The target is a TF-B3 domain-containing protein from Theobroma cacao.

Target sequence: MREVFVKKVSTVKDKEKGLRISSKEGNLDLLPKGNCELRVQSESGELDLELIQADGDSCIIRGKGWRDFIRHYDLGATVTLYLDDNGSYKLQAGI

Starting nanobody, numbered sequentially along the chain: QVQLVESGGGLVQPGGSLRLSCAASRSISGLLRVGWYRQAPGKERESVASHWLGATASYADSVKGRFTISRDNAKNTVYLQMNSLKPEDTAVYYCTTFSLASEEESWGQGTQVTVSS

In silico complex, binder last:
């Protein structure tokens, strides 16, 4: 299982508008480079995340699936995305 | 290593359609990414379409609504359906794959698509 990114959710904007991920937070070569929906597994079940390509080879994870996931966590939570050997993504958050 | 062989290119009139095929030497069901790039004379190679496991397909803005990428795992083949072709679609088209297990990117030799009246 590979770590794709790790980032702290620091603001209300991160929760409501989406979480921006850059190369500082992870290996973006393990994410699609174009705009798409990405299926992830979470503790609360399967979610679809909107993935938007942004400037500087960064991306934004957003949409209803993102908001449904992150609403259960307070600001300061750390979000981790994993990629398993079968090509399945797993999304986690915690302290 | 995965060997990739493209076919289906050719000469077509504006507004026409072509379907490109990319035959893989090994199973494609476990490939994290499949995709199509193109390169026109005097231009840099550009991504046209890609499909990652667990994601919806993504497309260059210039081809959205006209091109469709797909996989046929049973035939180990990746397709690019190209509709409403324009002269600016003229290029060599390359099939590409990325295997997560081997961390290897593979490329085909390319197939020429020419859109001209």
């Amino acid at each position: 299982m590979r770590e794709v990114f790790v980032k702290k959710v620091s603001t209300v904007k991160d929760k409501e508008k989406g979480l921006r991920i850059s190369s500082k937070e992870g290996n973006l070569d393990l994410l699609p480079k174009g705009n798409c929906e990405l299926r992830v597994q979470s503790e609360s079940g399967e979610l679809d995340l909107e993935l938007i390509q942004a400037d500087g080879d960064s991306c934004i994870i957003r949409g209803k699936g993102w908001r449904d996931f992150i609403r259960h966590y307070d600001l300061g939570a750390t979000v981790t995305l994993y990629l398993d050997d079968n090509g399945s993504y797993k999304l986690q958050a915690g302290i | 290593q995965v060997q990739l062989v493209e076919s289906g290119g050719g000469l077509v009139q504006p507004g026409g359609s072509l379907r490109l095929s990319c035959a893989a030497s090994r199973s494609i069901s476990g490939l994290l990414r499949v995709g199509w790039y193109r390169q026109a004379p005097g231009k840099e190679r550009e991504s046209v379409a890609s499909h990652w496991l667990g994601a919806t397909a993504s497309y260059a803005d210039s081809v959205k609504g006209r091109f469709t990428i797909s996989r046929d795992n049973a035939k180990n083949t990746v397709y690019l359906q190209m509709n409403s072709l324009k002269p600016e679609d003229t290029a060599v088209y390359y099939c590409t794959t990325f295997s997560l297990a081997s961390e290897e990117e593979s490329w085909g030799q390319g197939t020429q698509v020419t859109v001209s009246s």

All the structures and binding outcomes here come from computation, and none has been measured.

The first round makes two changes to the binder, L53F in CDR2 and L100F in CDR3. L53 only grazes the target's N86, G87 and Y89, while L100 rests against its R2, L83 and D85. The binder with both changes should bind far less avidly than the starting sequence. The model cannot place it on the target with confidence. Phenylalanine is larger and stiffer than leucine and may not fit, but the pair doesn't tell us which position is responsible. The starting design remains the parent sequence.

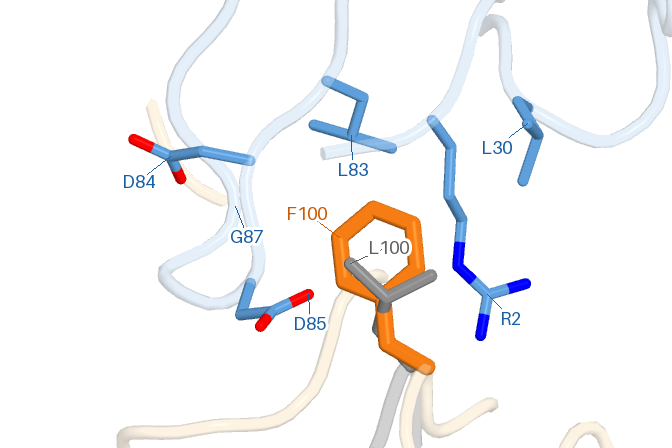
L100F, laid onto the earlier pose near the target's R2, L83 and D85, with the old side chain in gray, the new one in orange and target residues in blue. Here and below, any dashes link polar atoms that lie close in one sampled model; the text goes by what most predictions agree on, which may be fewer bonds.

Next comes E103R in CDR3, where the glutamate lies against the target's R2 and forms a salt bridge with it. With E103R in place, the target is predicted to be engaged much worse than by the parent sequence. No reliable pose emerges. The likely cause is the charge reversal, which turns an attractive pair into two arginines that repel each other. E103 stays.

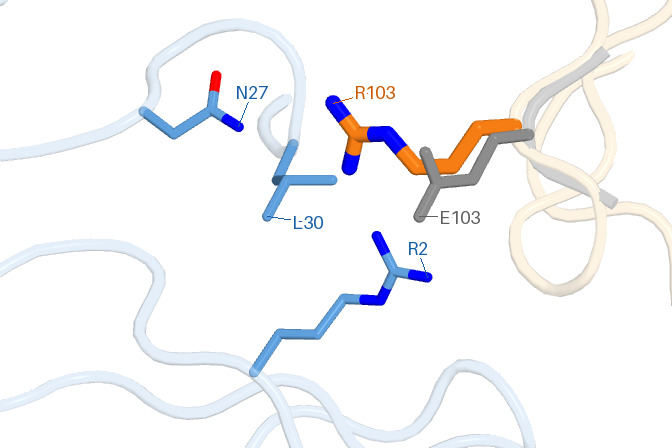
E103R, laid onto the earlier pose, with the target's R2, N27 and L30.

Round three tries G54Q in CDR2. The glycine forms a backbone-to-backbone hydrogen bond with R39, in a strand of the target. Carrying G54Q, the modelled complex appears more stable than that of the parent sequence. The backbone bond survives, and the new side chain settles against the target's Y89. Glutamine probably helps by covering surface that glycine, with no side chain, cannot reach. G54Q joins the parent sequence.

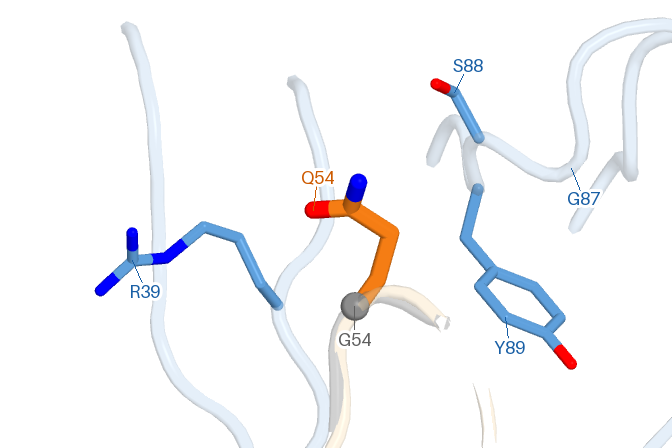
G54Q, with the target's R39, G87, S88 and Y89.

One position along is A55V. The alanine's methyl group sits against L38 in the same target strand. Relative to the parent sequence, A55V makes the nanobody a far poorer predicted binder, with no dependable placement on the target. Valine branches right next to the backbone, and in a tight space that could push CDR2 away from the strand it pairs with. The alanine is kept.

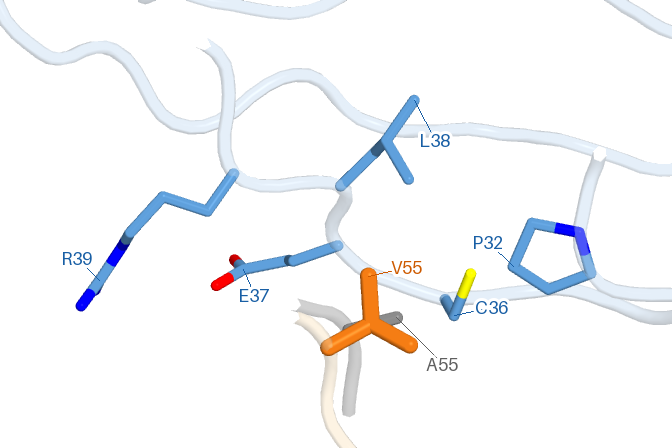
A55V, with the target's P32, C36, E37, L38 and R39.

Round five returns to CDR3 with L100Y. In the current parent sequence, the leucine touches the target's R2 and L83, and its backbone hydrogen-bonds to R2. In this model, L100Y appears to leave the binder much worse at binding the target. Its pose is too uncertain to read contacts from. A rigid ring with a polar tip may be a poor substitute for a compact aliphatic group here, and the change is dropped.

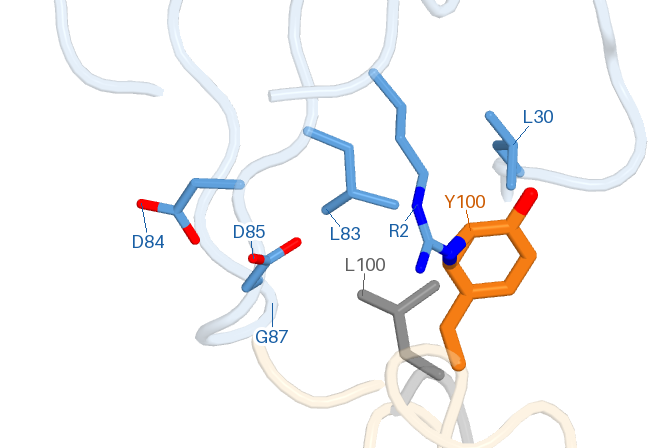
L100Y, with the target's R2, L83, D84 and D85.

The next change is T56V in CDR2. The threonine pairs backbone to backbone with the target's E37 and also hydrogen-bonds to that residue's backbone, presumably through its hydroxyl. The binder with T56V should bind far less avidly than the parent sequence, and the model finds no convincing way to dock it. Valine has almost the same shape as threonine, with a methyl in place of the hydroxyl, so the result points to that hydroxyl as important. T56 stays.

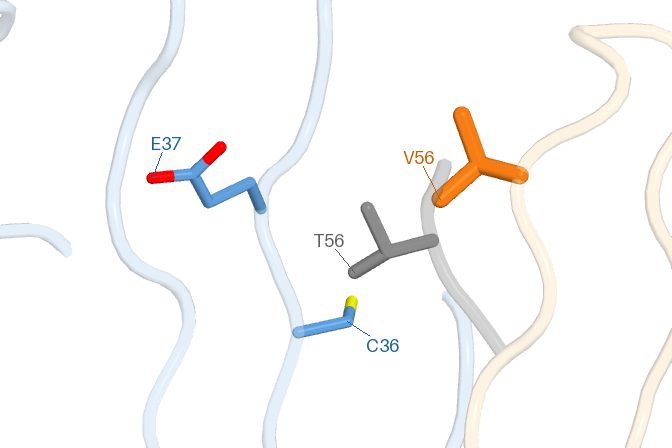
T56V, with the target's C36 and E37.

Round seven combines S58L in CDR2 with L100W in CDR3. The serine lies against G34 in a target loop, and L100 still contacts the target's R2 and L83. With both changes in place, predicted engagement of the target is much worse than for the parent sequence. There is no trustworthy pose to inspect. Both side chains grow considerably, so either could be crowding the interface, and neither is carried forward.

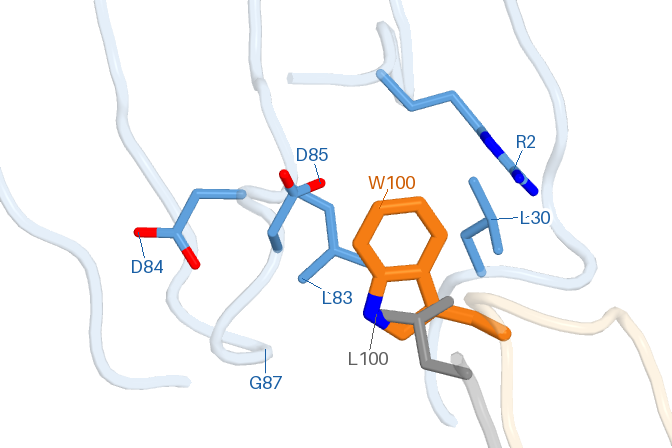
L100W, with the target's R2, L83, D84 and D85.

Now L53F is tried on its own. In the parent sequence, this CDR2 leucine just brushes the target's N86 and G87. Carrying L53F, the predicted complex appears less stable than that of the parent sequence. The ring makes firmer contact with G87, and the binder's E103 comes to rest against the target's R2. These added contacts don't explain the decline, though they do show that touching more of the target is no guarantee of a better design. The leucine is kept.

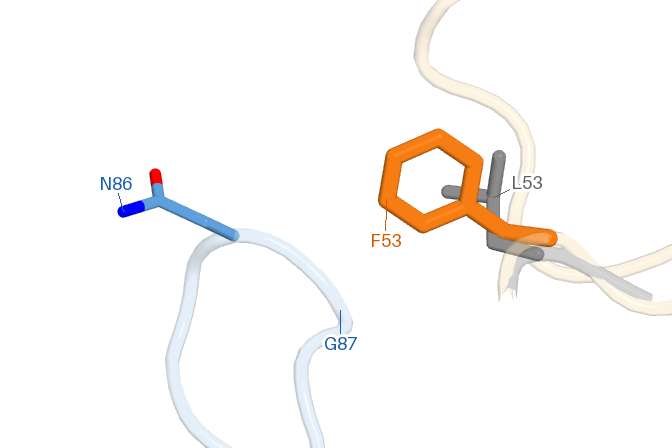
L53F, with the target's N86 and G87.

Round nine tests T56Q, again replacing the threonine that hydrogen-bonds to the backbone of the target's E37. Relative to the parent sequence, T56Q is expected to make the nanobody a much poorer binder. The model cannot settle on a pose. Glutamine can form hydrogen bonds, but its amide sits farther out on a flexible chain. Taken with the valine result, this suggests the site needs a polar group held close to the backbone. The parent sequence is unchanged.

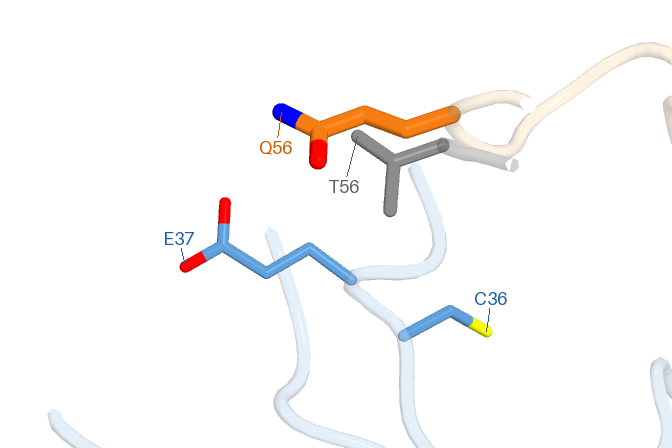
T56Q, with the target's C36 and E37.

The following round pairs S58A in CDR2 with A101E in CDR3. S58 touches the target's G34, while A101 has no consistent contact with the target. In this model, the pair appears to leave the binder better at binding than the parent sequence. A58 keeps the contact with G34, E101 finds no steady partner, and the binder's L32 in CDR1 now meets the target's L83. Alanine may suit the close approach to G34, or the added negative charge may act at a distance, but the two effects cannot be separated. Both changes enter the parent sequence.

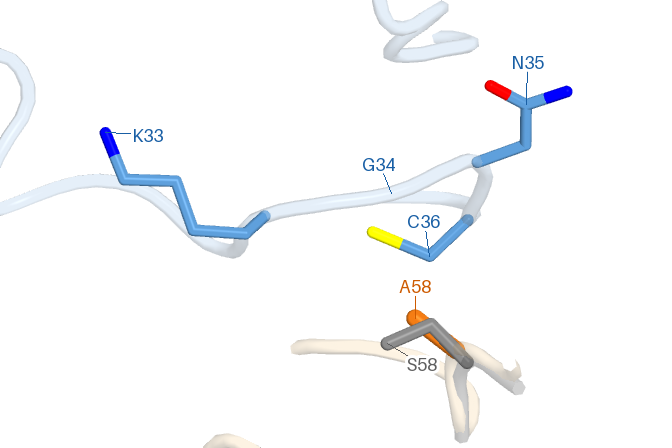
S58A, with the target's K33, G34, N35 and C36.

Round eleven makes the change W52Y in CDR2. The tryptophan spreads across the target's L30, L31 and P32, where a helix gives way to a loop. The binder with W52Y should bind far less avidly than the parent sequence. The tyrosine still touches the target's L31 and P32 and hydrogen-bonds to the backbone of its D29 and L31, but it loses L30. One reading is that the ring remains bulky while giving up a hydrophobic contact, and the new bonds don't make up for it. The change is not kept.

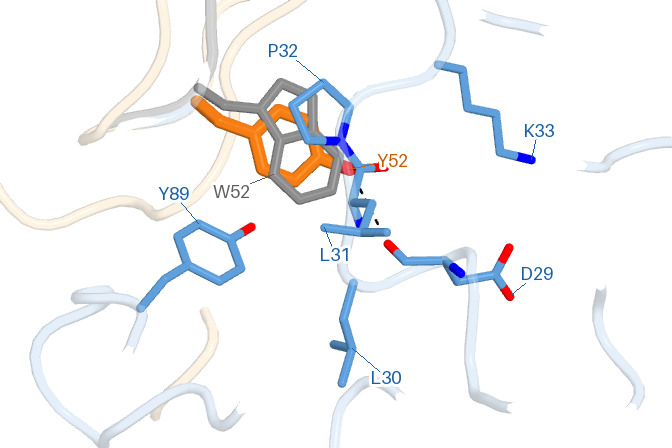
W52Y, with the target's D29, L30, L31 and P32.

At the same position, W52A swaps the tryptophan lying over the target's L30, L31 and P32 for a methyl group. With W52A in place, the target is predicted to be engaged better than by the parent sequence. The alanine touches only P32, but CDR1 takes up the rest of the patch. The binder's L32 reaches the target's L30, and the binder's R33 hydrogen-bonds to the backbone of the target's D29 and L31. Removing the ring probably makes room for these neighbors in a way that tyrosine cannot. W52A becomes part of the parent sequence.

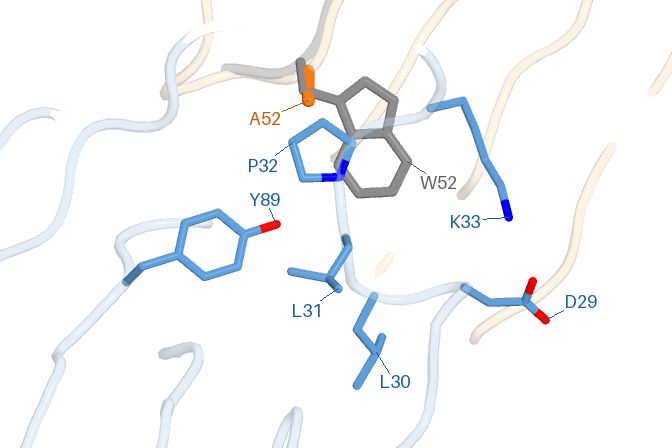
W52A, with the target's D29, L30, L31, P32 and K33.

Round thirteen tries A55I. By now this CDR2 alanine is nestled among the target's P32, C36 and L38. Carrying A55I, the computed complex appears far less stable than that of the parent sequence, and the binder has no well-defined position. Isoleucine is branched like valine and larger still. Both results fit a hollow with room for little more than a methyl group, so A55 stays.

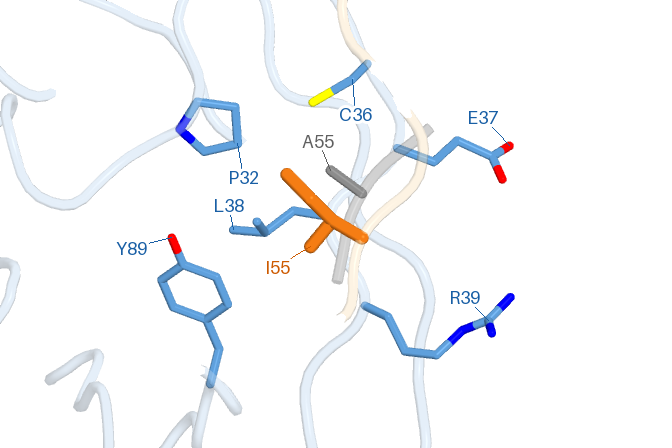
A55I, with the target's P32, C36 and L38.

Next, L32I in CDR1 is combined with L100Y in CDR3. The binder's L32 lies against the target's L30 and L83, while L100 contacts R2, L83 and D85 and makes its backbone bond to R2. Relative to the parent sequence, the two changes make the nanobody a far poorer predicted binder. I32 only skims the target's L30, L83 and G87. Y100 keeps the leucine's contacts and adds D84, and the binder's E103 gains a hydrogen bond to the target's N27. Looser hydrophobic contact at position 32 may contribute, but L100Y already fared badly alone, so the isoleucine's share is unknown. Both leucines remain.

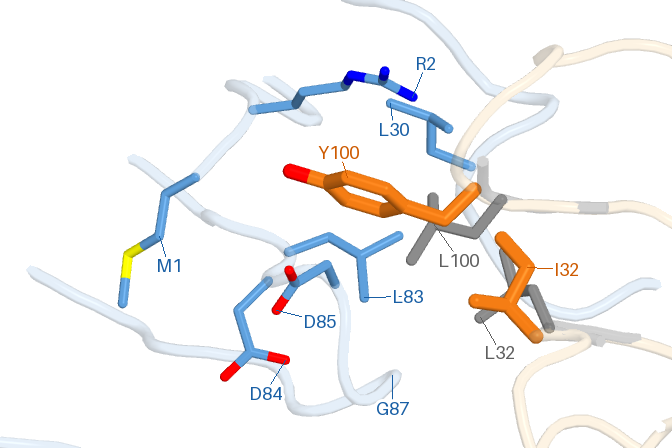
L100Y and L32I, with the target's R2, L30, L83, D84, D85 and G87.

Round fifteen introduces T56P, at the threonine whose hydrogen bonds hold the backbone of the target's E37. In this model, T56P appears to leave the binder much worse at binding than the parent sequence. Proline touches E37 but makes no hydrogen bonds to it, and the effects spread. The binder's Q54 loses its backbone bond to R39, its R33 loses the bond to the target's L31, and its A52 leaves P32. New contacts form from the binder's S50 to the target's K33, including a backbone hydrogen bond, and from Q54 to the target's G87. With neither a hydroxyl nor a backbone NH, proline probably undoes the strand pairing and lets the loop shift. The threonine is retained.

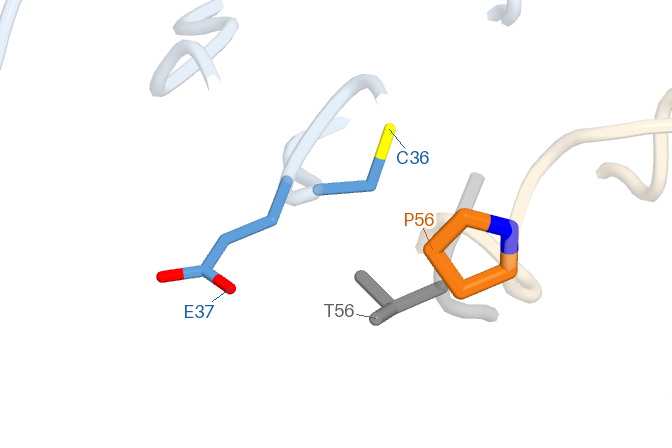
T56P, with the target's C36 and E37.

The next change is F98N in CDR3, where the phenylalanine leans on the target's helical D29 and L30. The binder with F98N should bind far less avidly than the parent sequence. No credible pose is found. A small polar amide is unlikely to replace the broad nonpolar face that the ring offers to L30, and F98 stays.

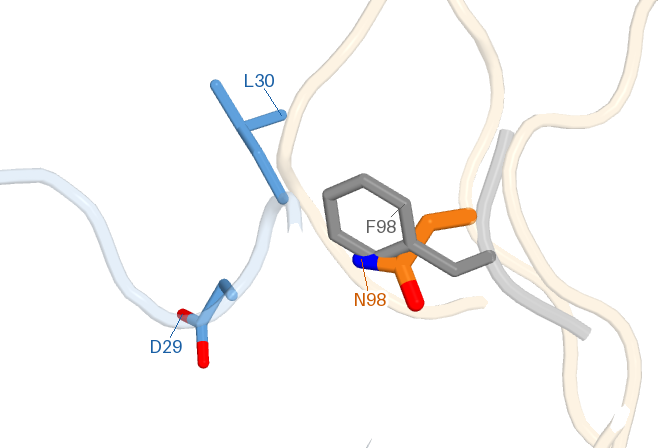
F98N, with the target's D29 and L30.

Round seventeen tries S50Q in CDR2, at a serine that makes only glancing contact with the target's K33. With S50Q in place, the target is predicted to be engaged about as well as by the parent sequence. The glutamine lies more fully against K33. Contact with a flexible, probably exposed lysine may simply be worth little, and the change is not adopted.

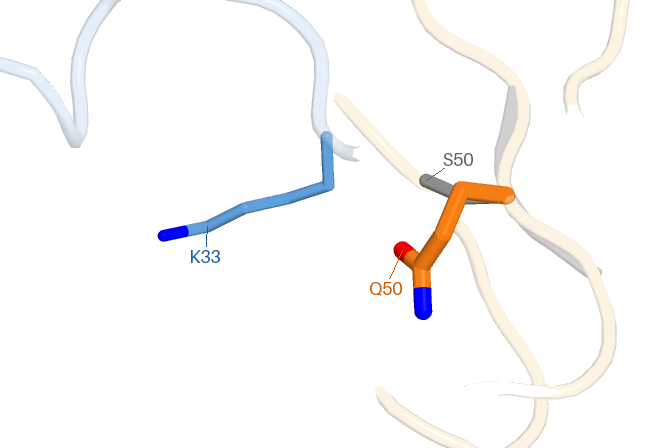
S50Q, with the target's K33.

The best design is the parent sequence that came out of round twelve, carrying W52A, G54Q, S58A and A101E. It is predicted to bind far better than the starting nanobody, and its interface is modelled with confidence.

Final sequence: QVQLVESGGGLVQPGGSLRLSCAASRSISGLLRVGWYRQAPGKERESVASHALQATAAYADSVKGRFTISRDNAKNTVYLQMNSLKPEDTAVYYCTTFSLESEEESWGQGTQVTVSS

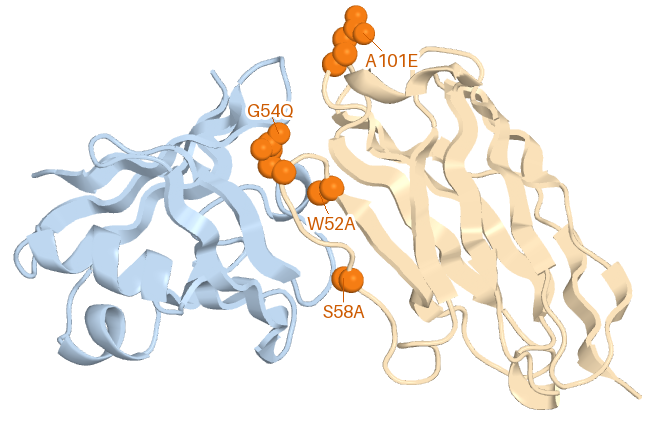
The whole final complex, with the target in pale blue, the binder in pale orange and the side chains that differ from the start as orange spheres.

For this target, the predictions favor a CDR2 that pairs closely with the strand running from E37 to R39. That calls for threonine at binder position 56, alanine at 55 in the hollow formed by the target's P32, C36 and L38, and glutamine at 54 to reach the target's Y89. Alanine is also favored at binder position 52, where it seems to let the binder's R33 bond to the backbone of the target's D29 and L31. Alanine at 58 sits well against the target's G34, although its benefit was only seen together with A101E.

Beside that strand, the predictions favor nonpolar cover for the target's L30 and L83, supplied by the binder's L32, F98 and L100, and a glutamate at binder position 103 to pair with the target's R2. They argue against branched side chains at 55, replacing the threonine at 56, tyrosine at 52, phenylalanine at 53, a small polar residue at 98 and a positive charge at 103. Every design with an aromatic ring at 100 also fared much worse, though only tyrosine was tried alone.